Designing a minibinder against a flavodoxin-like protein from Spirochaetales

The target is a flavodoxin-like domain-containing protein from Spirochaetales, and the sequence used here may represent a single domain of it. The binder is a helical miniprotein of 65 residues.

Target sequence: MRVVLLHFLSAENGKHSSILKKLSDAASKNGHQVDVVSGTRDTDSFRITPYEYVAVVCPCTGIIGGKISAKVSEVLENSGSVSGKKGCALVVKSGLSAQKTSRNLMRAMEKEGMVIDYFDVIENADHAAYVGKKIG

Starting binder sequence: SELEEMSDEEFYRRLEELIKEHLEEGGSIKEFRKQAEKEGKTDDPIEKEGYKKILEYLEKNYANQ

The site on the target consists mostly of loops. One runs from Thr61 to Gly65 and presents Ile63 and Ile64. Another runs from Lys93 to Ser97, presents Leu96 and leads into a helix bearing Ala98, Gln99 and Lys100. Target Glu12, Asn13 and Lys15 complete the site.

All structures and binding effects described here are computational estimates that only experiments could confirm. Each step makes replacements in the parent sequence, meaning the best design so far, which is initially the starting binder.

1. F11Y/R14T/Q35H alters binder Phe11 and Arg14, which lie against target Leu96, and binder Gln35, which meets target Ile63. Predicted affinity falls, and the variant has no reliable bound position. Removing a positive charge near target Lys93 apparently does not make up for disturbing the packing on both loops.

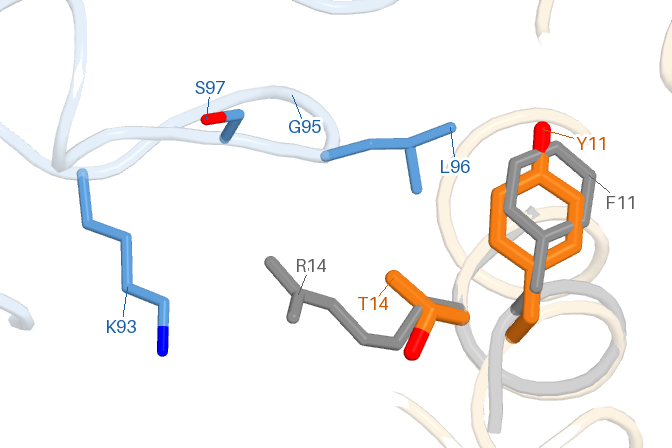
R14T and F11Y overlaid on the parent pose, with old side chains in gray, new ones in orange and target Lys93, Gly95, Leu96 and Ser97 in blue. Only one of the repeated predictions is pictured each time, with dashes for its possible hydrogen bonds; only those that persist from model to model count as bonds in the text.

2. In L3V/Q35W/Y51I, the binder gives up Gln35, beside target Ile63, and its Leu3 and Tyr51, both against target Ile64. The tyrosine also hydrogen-bonds to that residue's backbone. The modelled interaction gets weaker and its geometry is uncertain, perhaps because the new side chains fit the isoleucine pair less well.

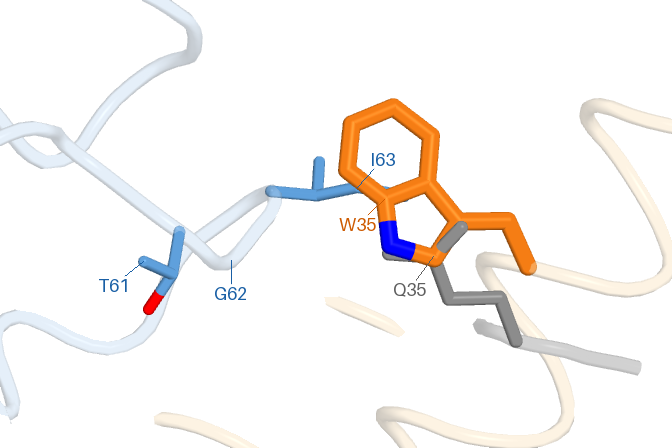
Q35W beside target Thr61, Gly62 and Ile63.

3. R14P/L15Y/E39D replaces binder Arg14 and Leu15, which respectively touch and graze target Leu96. It also shortens binder Glu39, which contacts target Gly62 and hydrogen-bonds to the backbone of target Ile63. The predicted loss is large, and no dependable complex emerges. Proline probably disrupts the first helix, and aspartate may be too short to reach the loop.

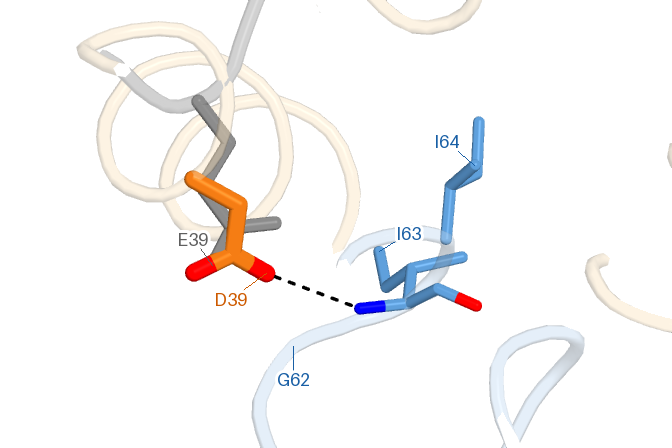
E39D with target Gly62, Ile63 and Ile64.

4. E2L/Y51S removes the hydrogen bonds from binder Glu2 to target Ser97, Ala98 and Gln99, and from binder Tyr51 to target Ile64. Predicted binding is essentially unchanged, and the parent sequence is kept. In the binder, Leu2 finds no lasting partner, Ser51 only brushes target Ile64, and Ile54 loses contact with it. New contacts from binder Glu39 to both target isoleucines may compensate.

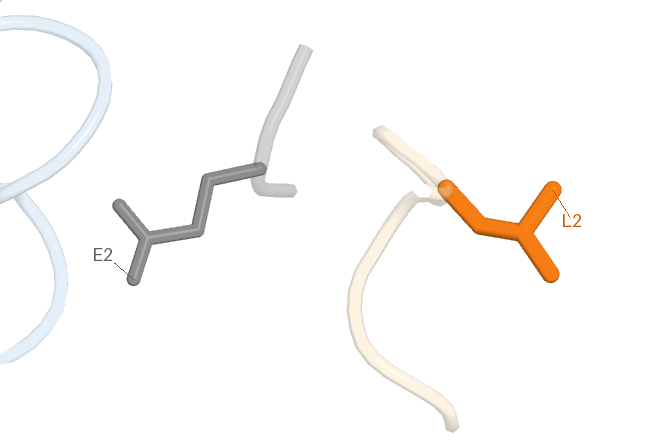
E2L with the old binder overlaid on the new pose and no target residue near enough to draw.

5. L15R/F32Y/E47F changes binder Leu15, at the edge of target Leu96, and binder Phe32, against target Ile63. It also replaces binder Glu47, which touches target Ile64 and forms a salt bridge with target Lys100. Predicted binding is greatly reduced, leaving the contacts unresolved. Phenylalanine cannot keep the salt bridge, and the other replacements may bring polar groups into hydrophobic surroundings.

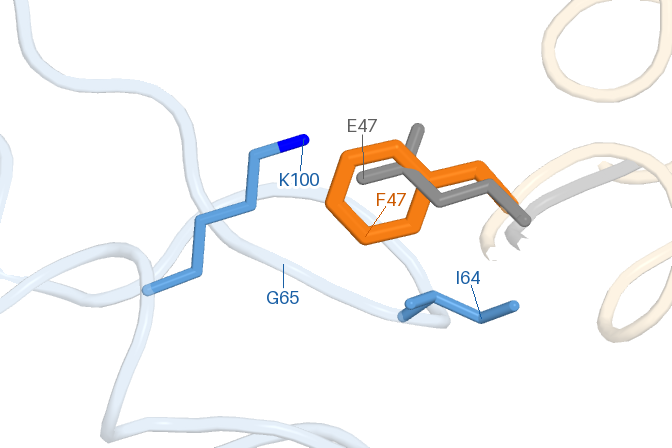
E47F overlaid on the parent pose, near target Ile64, Gly65 and Lys100.

6. E2N/L15P/D44N affects binder Glu2, bonded to target Ser97 through Gln99, binder Leu15, close to target Leu96, and binder Asp44, paired with target Lys100. The variant is predicted to bind far worse and cannot be placed with confidence. A proline within a helix and a lost charge pair are both plausible causes.

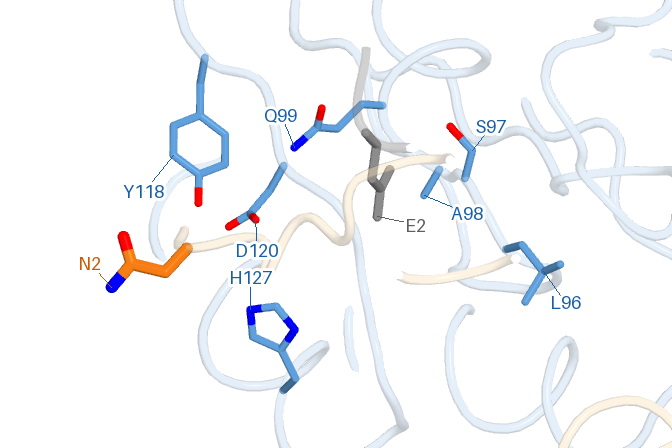
E2N overlaid on the parent pose, with target residues including Leu96, Ser97, Ala98 and Gln99.

7. F11L/A36F shrinks binder Phe11, which rests on target Leu96, and enlarges binder Ala36, which scarcely reaches target Ile63. Predicted affinity falls sharply, with no clear binding mode. Leucine may cover target Leu96 less fully, while a ring at binder position 36 may crowd the isoleucine loop.

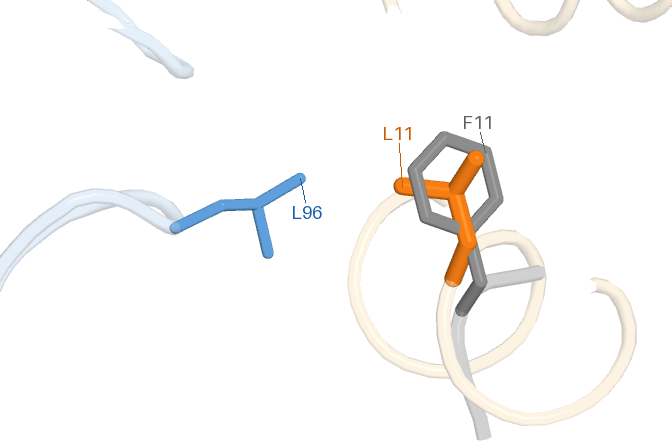
F11L next to target Leu96.

8. E25L/Y57H replaces binder Glu25 in the first helix and Tyr57 in the third, neither of which contacts the target consistently. The result is a predicted gain, and the variant becomes the parent sequence. Binder Leu25 lightly touches target Asn13, while binder His57 makes no stable contact. So small a change in contacts does not readily explain the gain.

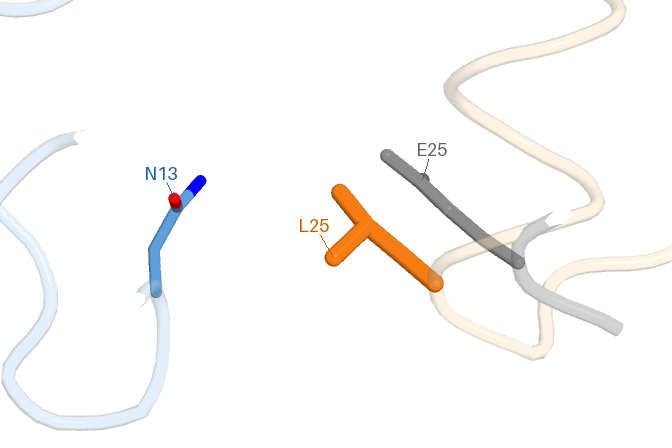
E25L next to target Asn13.

9. L18D/E47F exchanges binder Leu18, now against target Ile63 and Gly95, and binder Glu47, the partner of target Ile64 and Lys100. The modelled interaction gets much weaker and lacks a trustworthy pose. Burying a carboxylate is likely to be costly, and the salt bridge is again forfeited, as in step 5.

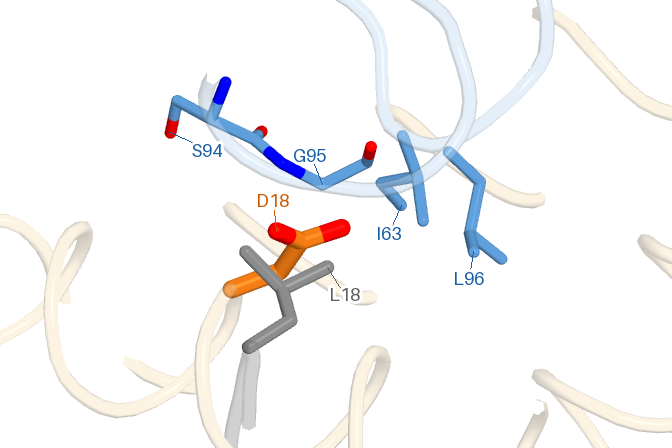
L18D among target Ile63, Ser94, Gly95 and Leu96.

10. L18T/T42I puts threonine in place of the same leucine and changes binder Thr42, a loop residue with no regular target partner. Predicted affinity holds about level, so neither replacement is adopted at this step. Binder Thr18 still meets target Gly95, binder Ile42 adds no contact, and binder positions 18 and 51 no longer cover target Ile63. A small, neutral side chain thus seems acceptable at position 18.

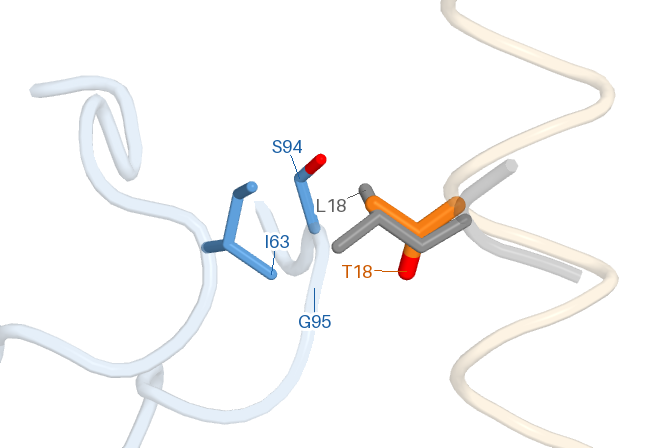
L18T with target Ile63, Ser94 and Gly95.

11. E2H/R14Y/E21D alters binder Glu2, on target Gln99, binder Arg14, on target Leu96, and binder Glu21, hydrogen-bonded to target Ser94. A large predicted loss follows, without a credible bound arrangement. Aspartate may fall short of the serine, and, as in steps 1 and 3, the arginine may contribute more than its proximity to target Lys93 costs.

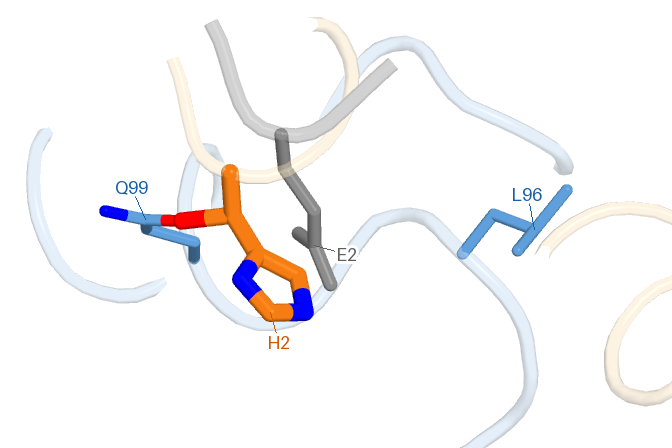
E2H near target Leu96 and Gln99.

12. L3A/F32W trims binder Leu3, which contacts target Ile64, and expands binder Phe32, which contacts target Ile63. Predicted binding is strongly reduced, and the new contacts cannot be assigned. Both replacements are nonpolar, which suggests that size and shape matter here as well as hydrophobicity.

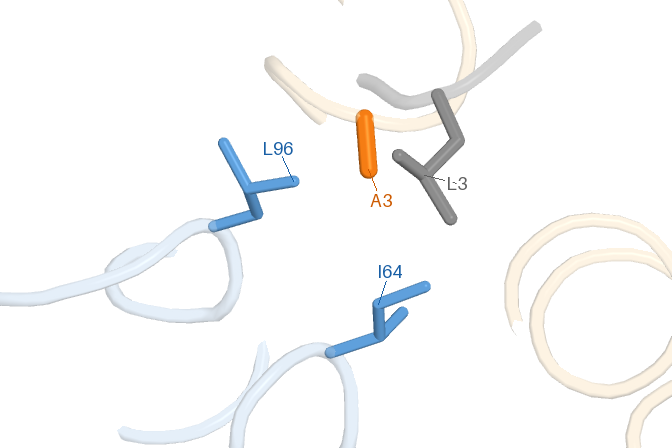
L3A with target Ile64 and Leu96.

13. E39I/Y51L replaces binder Glu39 and Tyr51, which lie along the isoleucine loop and hydrogen-bond to the backbones of target Ile63 and Ile64, respectively. The variant is predicted to bind much worse, with no well-defined complex. Since losing the tyrosine is tolerated in step 4, the likelier cause is the missing carboxylate, a good acceptor for exposed backbone amides.

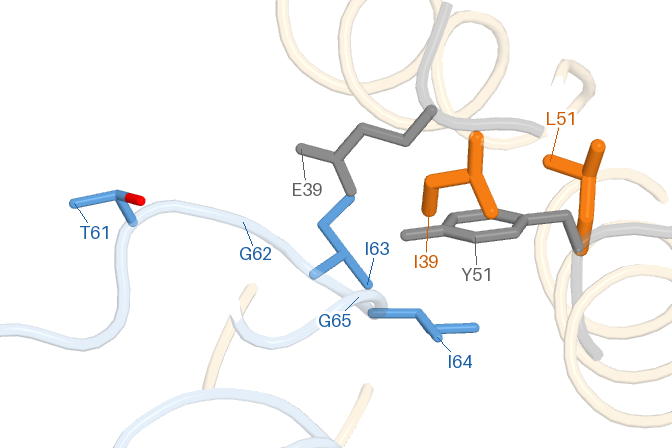
E39I and Y51L along target Thr61 to Gly65.

14. F11L/E21V/F32D changes binder Phe11, Glu21 and Phe32, whose respective target partners are Leu96, Ser94 and Ile63. Predicted affinity falls steeply, and the binder's placement is uncertain. Valine cannot form the side-chain hydrogen bond, aspartate is a poor match for isoleucine, and F11L recurs from step 7, so any of them could contribute.

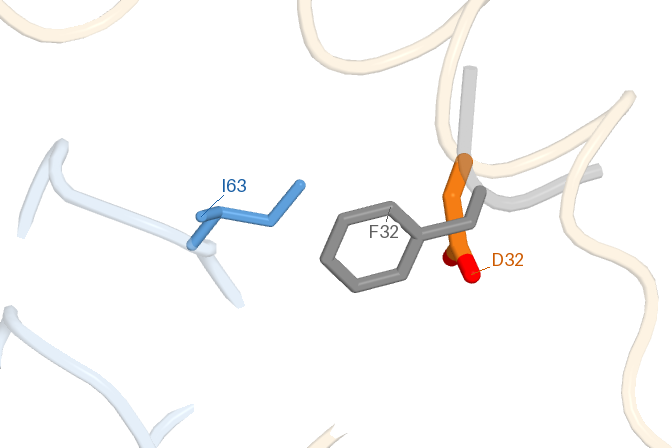
F32D overlaid on the parent pose, beside target Ile63.

15. L18T/G50A/Y51L revisits binder Leu18, against target Ile63 and Gly95, and binder Tyr51, against both target isoleucines. It also changes binder Gly50, which grazes target Ile64. Predicted binding is improved, and all three replacements enter the parent sequence. Binder Thr18 retains target Gly95 and binder Leu51 retains target Ile64, from which binder Ala50 and Ile54 disengage. Binder Glu39 now lies against target Ile63 and adds hydrogen bonds to the backbones of target Ile64 and Gly65. As in step 4, a smaller residue at position 51 may give the glutamate better access, while alanine may steady the third helix.

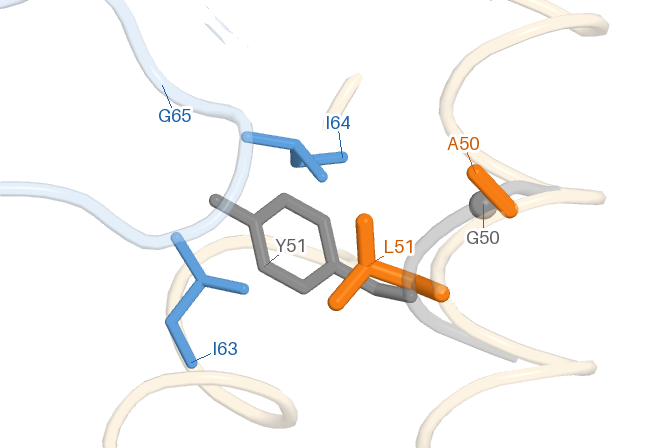
Y51L and G50A near target Ile63, Ile64 and Gly65.

16. G40A/T42I modifies the binder loop residues Gly40 and Thr42, neither in persistent contact with the target. The modelled interaction gets stronger, and both replacements are carried forward. Binder Ala40 just reaches target Ile64, which binder Glu47 and Leu51 cease to cover, and binder Ile42 has no steady partner. Binder Gln35 gains a hydrogen bond to the backbone of target Thr61, and binder Glu2 settles against target Ser97. A less flexible loop may adjust how the binder sits, although neither replacement is tested alone.

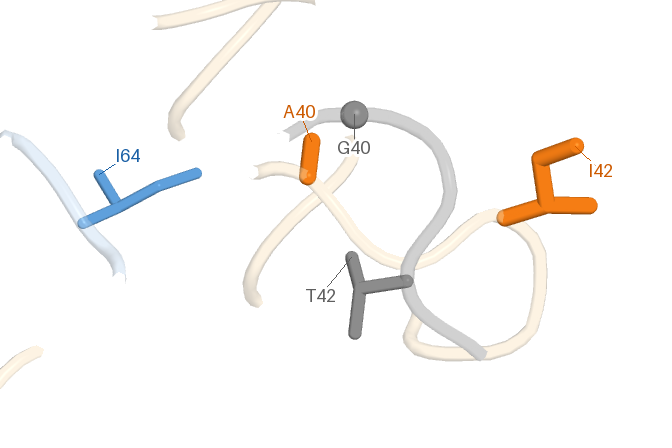
G40A and T42I with target Ile64.

17. L25H/A36D replaces binder Leu25, now resting on target Asn13, and binder Ala36, in marginal contact with target Ile63 and Ile64. The predicted loss is large, no convincing pose is found, and the parent sequence stands. Together with step 7, this suggests that position 36 has little tolerance for bulk or charge, though the histidine may also contribute.

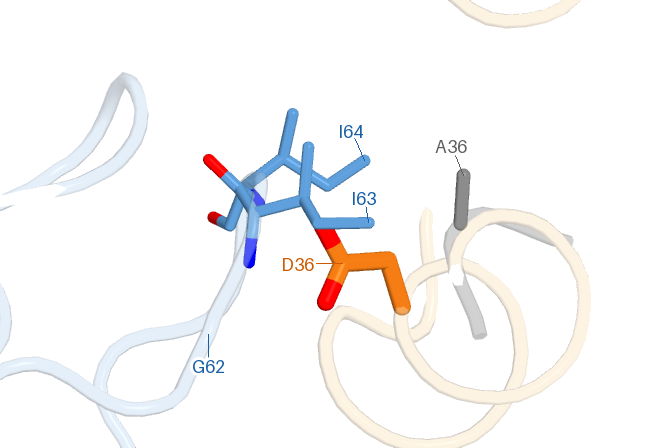
A36D overlaid on the parent pose, beside target Gly62, Ile63 and Ile64.

The best design comes from step 16 and carries L18T/E25L/G40A/T42I/G50A/Y51L/Y57H. It is predicted to bind far better than the starting binder, and its interface is modelled with confidence.

Final binder sequence: SELEEMSDEEFYRRLEETIKEHLELGGSIKEFRKQAEKEAKIDDPIEKEALKKILEHLEKNYANQ

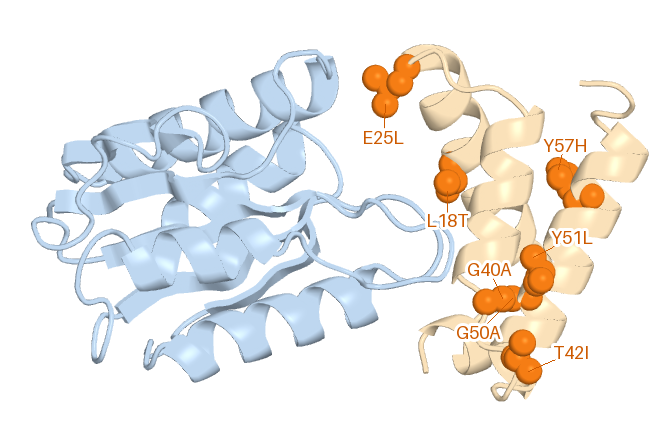
The final complex, with the target in pale blue, the binder in pale orange and side chains that differ from the start as orange spheres.

The predictions favor a binder that covers the target's hydrophobic loop residues and hydrogen-bonds to the backbone around them. Nonpolar side chains of fitting size provide the cover: binder Leu3 on target Ile64, binder Phe32 on target Ile63, and binder Phe11 and Ile54 on target Leu96. Polar side chains address the backbone, with binder Glu39 bonding to target Ile63 through Gly65, binder Gln35 to target Thr61, and binder Arg14 and Thr18 to target Gly95. Binder Glu2 does the same for target Ala98 and Gln99 but appears more replaceable. Glutamates at binder positions 21 and 47 pair with target Lys15 and Lys100, the former also bonding to target Ser94.

The favored binder also has leucine at position 25, beside target Asn13, leucine at 51 and alanines at 36, 40 and 50. The predictions argue against proline in its first helix, carboxylates at positions 18, 32 or 36, added bulk at 32 or 36, and shortening or removing the glutamates at 21, 39 and 47. Because every step combines replacements, these preferences remain inferences about the individual positions.